The target is RNA polymerase subunit sigma-24, from the Terrabacteria group.

Target sequence: MSLRPFEEIVTEYGPVVLRVCRAVVGPADAEDAWSETFLAAMKAYPRLPDDARVEAWLVTIAHRKAIDVARAGARRPIAVPEVPEPAASSGGSQQQPAPEWERDGELWDALKALPQRQRAAVAYHYLAGLPYKEIAAVTGGSTDAARRAAADGIKSLRRRLAHHTEERGEEP

Starting minibinder sequence: LEEEYRRRLAAQAREFREVAELYYRAQEEGGELRERYNDDTVRAHLRRNARVPRDYEEDLARAAQ

Predicted complex (target, then binder):
């Protein structure tokens, strides 16, 4: 019937879309991907059907924008994780998170090591909560391919994070 | 404090609402308004207001268990 004001869409879905963007393109490019996602969404929003799955729709746009940003960023060294945001942190004047933030760099290293299809499937399923059928529609594969990519991706993350966390003190 | 965070979010939403309404009107009317309120203007506003929640690492780590 009536569409919610678009600002409510940004407020409600902004955090999850940013998480997805960070997982797919990394911390350096995530804000660009996020901004492009919501700009494109705003342009299309007046024609969105009332019964649309808004989160899946946003992830579809985010996926497309993440590919565009990753392609543009291929000319930059991806091993420079802090230059765009928290550069000069030696002075302590910036808003650097506690030491636990160092794990964010390790998580992105593990995600970066995944093939793009696995990284996207993990992000869209575990961060955005999409069923595999919707992930398949977003990424252009089959439902079984999406399920396998997510399973393989999470398994690979599990191994990488377990090595960095510590010895085998805990079982899955 | 959490109340300050929510207040900032509400203020950001109000600012974006105004920009979005002017953008939609600019698309309809064109001319000078469209030159002032365009894709670049919206993009800049969105970029200034993006913030990274740091809790996604716990979600992925939990899923990886």
């Amino acid at each position: 019937m009536s569409l919610r004001p678009f600002e409510e869409i940004v407020t409600e879905y902004g955090p999850v879309v940013l998480r997805v963007c960070r997982a797919v393109v990394g911390p350096a490019d995530a804000e660009d991907a996020w901004s492009e996602t919501f700009l494109a969404a705003m342009k299309a929003y007046p024609r969105l059907p009332d019964d649309a799955r808004v989160e899946a729709w946003l992830v579809t746009i985010a996926h497309r924008k993440a590919i565009d940003v990753a392609r543009a960023g291929a000319r930059r060294p991806i091993a420079v994780p802090e230059v765009p945001e928290p550069a000069a942190s030696s002075g302590g004047s910036q808003q650097q998170p506690a030491p636990e933030w160092e794990r964010d760099g390790e998580l992105w290293d593990a995600l970066k090591a995944l093939p793009q299809r696995q990284r996207a499937a993990v992000a869209y399923h575990y961060l955005a909560g999409l069923p595999y059928k919707e992930i398949a529609a977003v990424t252009g594969g089959s439902t079984d391919a999406a399920r396998r990519a997510a399973a393989d991706g999470i398994k690979s993350l599990r191994r990488r994070l377990a090595h960095h966390t510590e010895e085998r003190g805990e079982e899955p | 404090l959490e109340e300050e965070y929510r207040r900032r979010l509400a203020a950001q939403a109000r600012e974006f609402r105004e920009v979005a309404e002017l953008y939609y009107r600019a698309q309809e009317e064109g001319g000078e308004l469209r030159e002032r309120y365009n894709d670049d203007t919206v993009r800049a506003h969105l970029r200034r207001n993006a913030r990274v929640p740091r809790d996604y690492e716990e979600d992925l780590a939990r899923a990886a268990q």

All structures and effects on binding here are a prediction model's presumably sensible estimates, not measurements.

Q: The starting binder has no reliably predicted position on the target, so its contacts are unknown. What do the replacements F16Y and D39N do?

A: Predicted binding is reduced, and the starting design stays. Adding a hydroxyl in helix 1 and removing a charge in helix 3 leaves the placement uncertain, so no contacts explain the result.

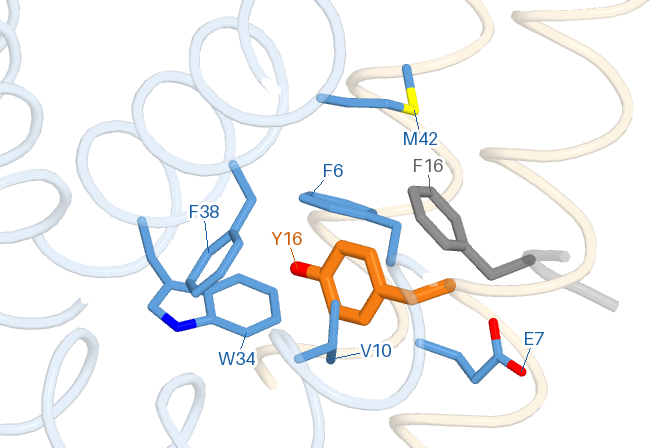
F16Y near target Phe6, Glu7 and Val10, with the old side chain gray, the new one orange and target residues blue. Here and below, any dashes link polar atoms that lie close in one sampled model; a bond that most other predictions lack is treated as absent in the text.

Q: With the starting contacts still unknown, what about D55L and E57D in helix 3?

A: This pair is expected to enhance affinity, giving the best design so far. Binder Leu55 makes a backbone hydrogen bond with target Arg22, and binder Asp57 forms a salt bridge with target Arg19. Pairing with these arginines may help seat the helix, though neither replacement can be credited alone.

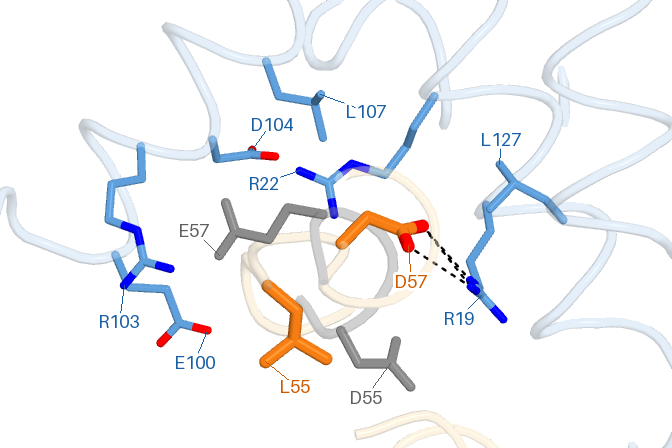
D55L and E57D, with target residues including Arg19 and Arg22.

Q: Binder Leu60 rests against target Leu107, Leu111, Leu127 and Leu157. How does L60W fare?

A: It is predicted to bind worse and is dropped. The binder can no longer be placed reliably, perhaps because the bulky indole does not fit among those leucines.

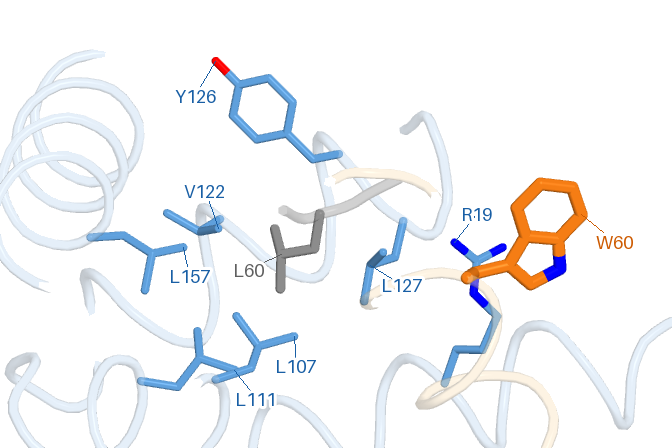
L60W overlaid on the earlier pose, near target Leu107, Leu111, Leu127 and Leu157.

Q: In helix 3, binder Ala44 has no consistent target partner, and Asn49 only grazes target Trp34. What follows from A44E and N49L?

A: Predicted binding is improved, and both are carried forward. Binder Leu49 packs against target Trp34, while binder Glu44 finds no regular contact and binder Glu58 loses its salt bridge to target Arg103. A nonpolar side chain plausibly suits the indole better than an amide, but the trial does not separate the two replacements.

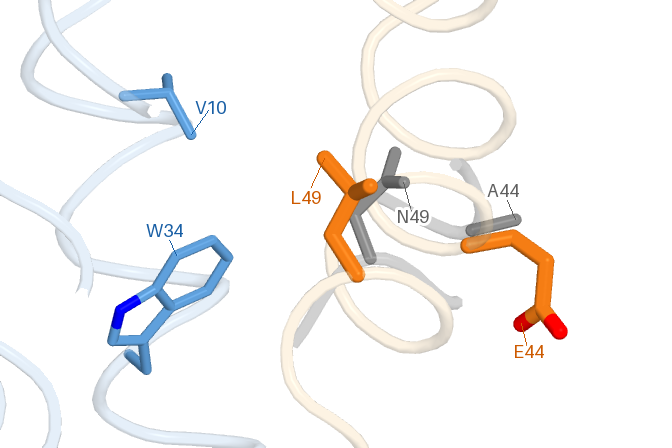
A44E and N49L, with target Val10 and Trp34.

Q: Further along helix 3, binder Arg51 brushes target Glu31, while binder Asp39 lies against target Lys43 in a salt bridge. Do D39E and R51K make a difference?

A: The pair is disfavored by the calculation and set aside. Binder Glu39 keeps the bridge and Lys51 adds one to target Glu31, but binder Tyr23 loses its packing against target Lys43. That loss may matter; an extra charge pair guarantees nothing.

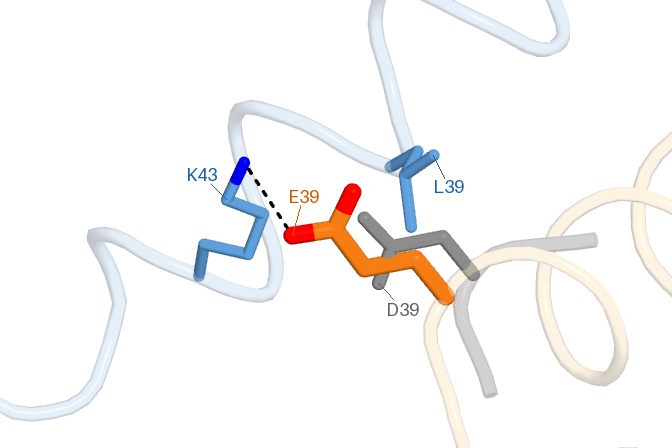
D39E beside target Leu39 and Lys43.

Q: Binder Arg17, in helix 1, leans on target Glu7, and binder Asp39 pairs with target Lys43. What happens with R17K and D39A?

A: Predicted binding is greatly reduced, so neither is kept. Binder Lys17 still meets target Glu7, and binder Phe16 gains contact with target Met42, but the alanine hardly reaches target Leu39 and Lys43. The missing salt bridge is a likely cause, although it is not tested alone.

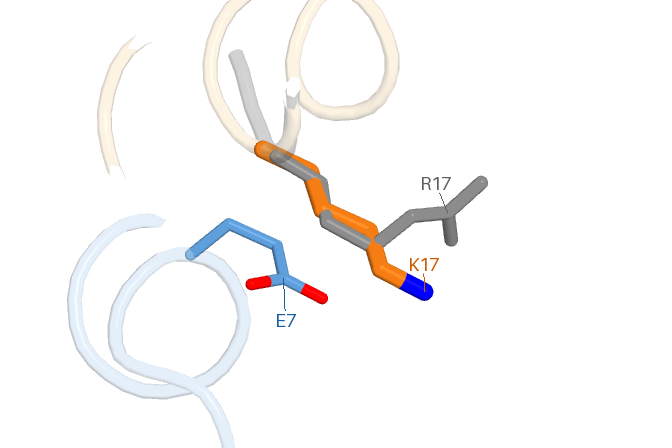
R17K beside target Glu7.

Q: Binder Tyr24, in helix 1, packs against target Met42 and Pro46 and hydrogen-bonds to the Met42 backbone. Binder Asp57 now only skims target Arg19. What do Y24F and D57E bring?

A: They are expected to reduce affinity and are discarded. Binder Phe24 keeps the packing without the hydrogen bond, and Glu57 bridges to target Arg19. The binder shifts: its Phe16 trades target Glu7 for Met42, and its Asp39 stops packing against target Lys43. These losses may together outweigh the new bridge.

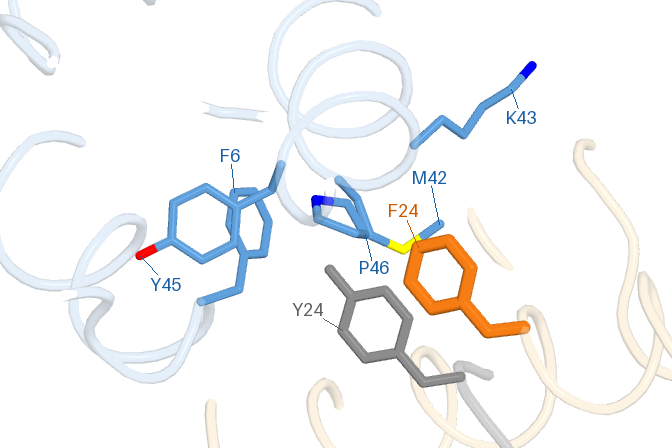
Y24F near target Met42, Lys43 and Pro46.

Q: Binder Tyr23 covers target Met42 and Lys43, next to the ring and hydrogen bond of binder Tyr24. How do Y23E and Y24I turn out?

A: The variant is predicted to bind far worse and is not retained. It has no dependable position on the target, suggesting that one or both aromatic rings help anchor helix 1 around target Met42.

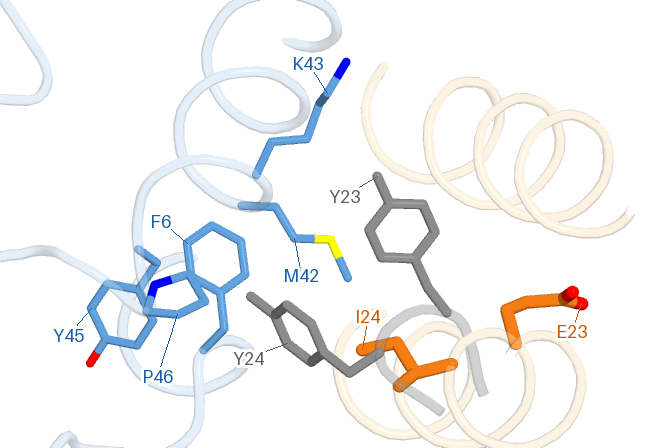
Y23E and Y24I overlaid on the earlier pose, near target Met42, Lys43 and Pro46.

Q: In the best design so far, neither Leu60 nor Ala64, late in binder helix 3, consistently touches the target. What is the effect of L60M and A64Y?

A: The calculation disfavors them, and both are dropped. Neither new side chain finds a lasting partner, yet the binder moves and its Asp39 loses packing against target Lys43. The local contacts do not explain why.

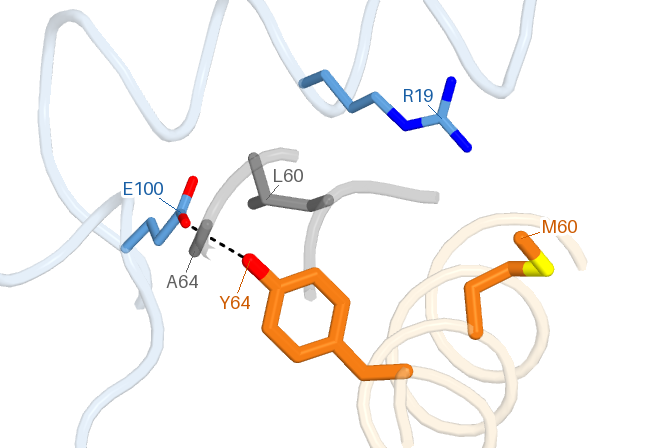
L60M and A64Y with target Arg19 and Glu100, the old binder overlaid on the new pose.

Q: Binder Pro53 sits within helix 3 without a stable target contact. What does P53F do?

A: Predicted binding is greatly improved, making this the best design so far. Binder Phe53 lies against target Gly14, Pro15 and Trp34. The binder shifts, bringing its Leu46 onto target Val10, while its Tyr23 and Asp39 lose packing with target Lys43, and its Arg43 with target Leu39. The ring probably fills space left by glycine's lack of a side chain, and removing proline may also steady the helix.

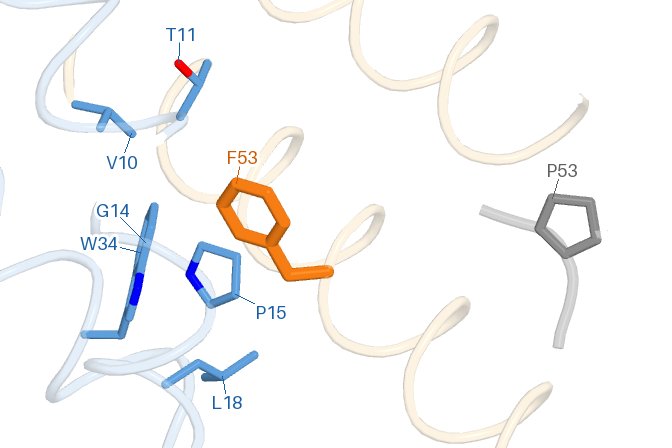
P53F with target Gly14, Pro15 and Trp34, the old binder overlaid on the new pose.

Q: Binder Glu21, in helix 1, has no regular partner on the target. Does reversing its charge with E21R matter?

A: Predicted binding is essentially unchanged, and the glutamate stays. Arginine finds no partner either, which probably explains the tolerance.

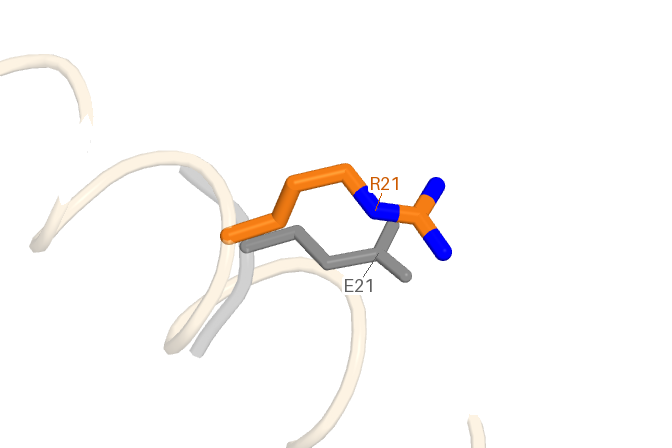
E21R, with no target residue near enough to draw.

Q: Binder Glu58, in helix 3, makes only glancing contact with target Glu100. What about E58M?

A: It is expected to reduce affinity and is left behind. Methionine's contact is just as marginal, so the interface offers no clear explanation.

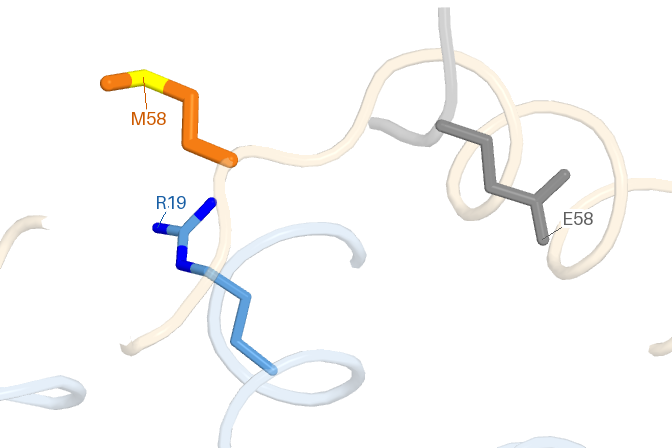
E58M with target Arg19, the old binder overlaid on the new pose.

Q: In helix 3, binder Arg54 packs against target Glu31 and forms a salt bridge with it, while binder Arg51 now lacks a steady contact. How do R51H and R54Y fare?

A: They are strongly disfavored by the calculation, and both arginines stay. Binder Tyr54 rests on target Leu18 and Glu31, and binder His51 just brushes that glutamate. Binder Leu46 exchanges target Val10 for Ser35, and binder Leu49 regains target Trp34. The added packing seems a poor substitute for positive charge near target Glu31, though either replacement could contribute.

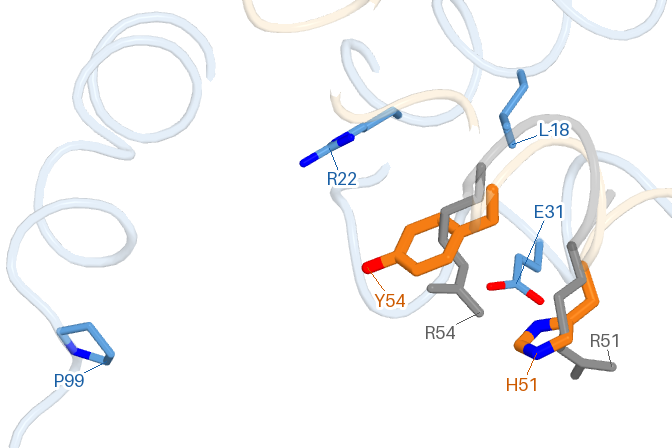
R51H and R54Y near target Leu18, Arg22 and Glu31.

Q: Binder Tyr24 still holds target Met42 and Pro46, and binder Asp57 again bridges to target Arg19. What do Y24F and D57E do with binder Phe53 present?

A: This time predicted binding is about the same, and the pair is not adopted. Binder Phe24 retains only its packing with target Met42, while binder Glu57 pairs with both target Arg19 and Arg22. Binder Leu9 and Phe16 gain target Thr11 and Met42, respectively; binder Ala20 and Leu46 lose target Met42 and Val10. Gains and losses may cancel here, so the same replacements can fare differently in another background.

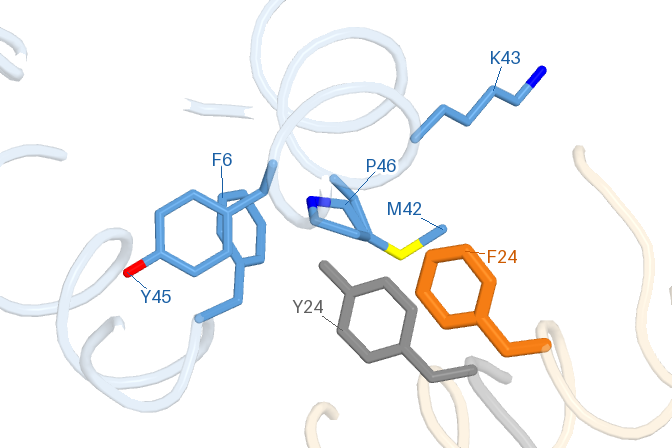
Y24F near target Phe6, Met42 and Pro46.

Q: Binder Ala20, in helix 1, touches target Met42, and binder Asp57 has its bridge to target Arg19. What if A20R accompanies D57E?

A: The variant is predicted to bind about equally well, so the best design so far stands. Binder Arg20 lies along target Phe6 and Met42 and bridges to Glu7, while binder Glu57 engages target Arg19 and Arg22. Binder Leu9 and Arg43 gain packing, but Ala13, Tyr24 and Leu46 lose some, possibly offsetting the new charge pairs.

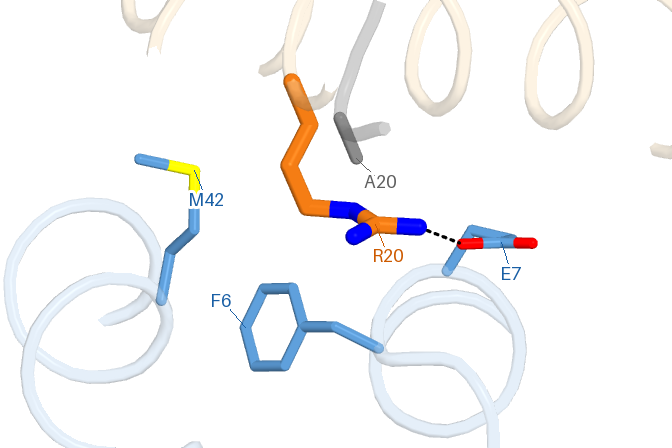
A20R with target Phe6, Glu7 and Met42.

Q: Binder Ala50, in helix 3, sits against target Glu31 and Trp34. What comes of A50I?

A: Predicted binding is reduced, and alanine is kept. Isoleucine touches the same residues, and binder Leu9, Tyr23 and Arg43 gain packing, but binder Asp57 loses its bridge to target Arg19. The branched side chain may nudge the helix out of place.

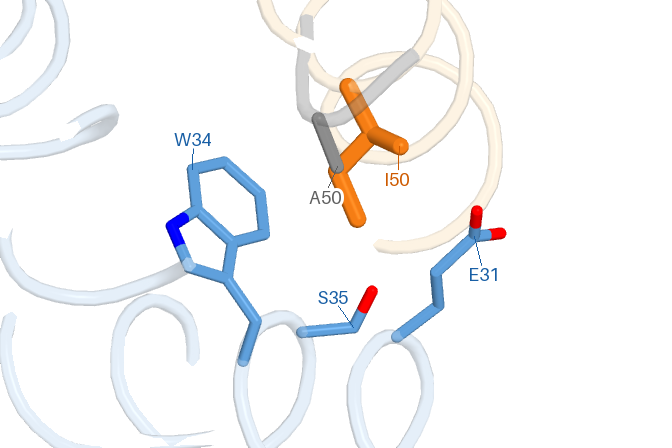
A50I with target Glu31, Trp34 and Ser35.

Q: Which design is best overall?

A: The design from the P53F trial, which also carries A44E, N49L, D55L and E57D. It is predicted to bind far better than the start, with a confidently modelled interface.

Final sequence: LEEEYRRRLAAQAREFREVAELYYRAQEEGGELRERYNDDTVREHLRRLARVFRLYDEDLARAAQ

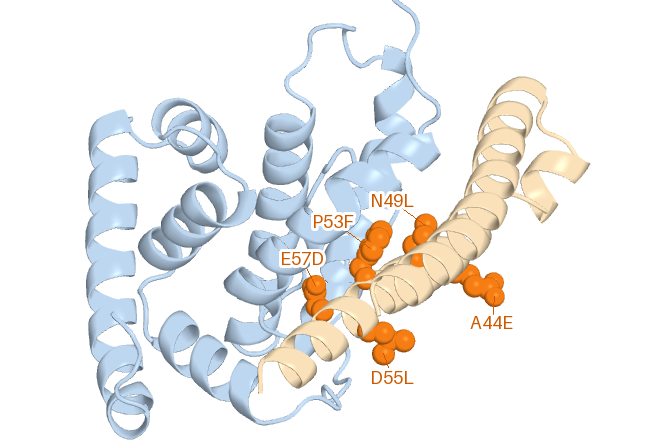
The final complex, with the target pale blue, the binder pale orange and side chains that differ from the start as orange spheres.

Q: What does this target want from a binder?

A: The predictions favor two helices presenting nonpolar side chains, edged by matching charges. On binder helix 1, Phe16 covers target Phe6, Glu7 and Val10, flanked by binder Ala13 and Arg17. Binder Ala20, Tyr23 and Tyr24 gather around target Met42, where aromatic rings appear valuable. On helix 3, binder Val42 and Leu46 supply aliphatic packing around target Leu39. A small residue is favored at binder position 50, and phenylalanine at 53 against target Gly14, Pro15 and Trp34.

Around this core, the favored design has acids at 39 and 57 for target Lys43 and Arg19, and arginines at 43 and 54 for target Glu36 and Glu31. The predictions argue against proline at binder position 53, isoleucine at 50, methionine at 58 and tryptophan at 60. The largest predicted losses come from paired replacements that remove both interface tyrosines or the salt bridge at 39 or 54, so those features are safest left intact.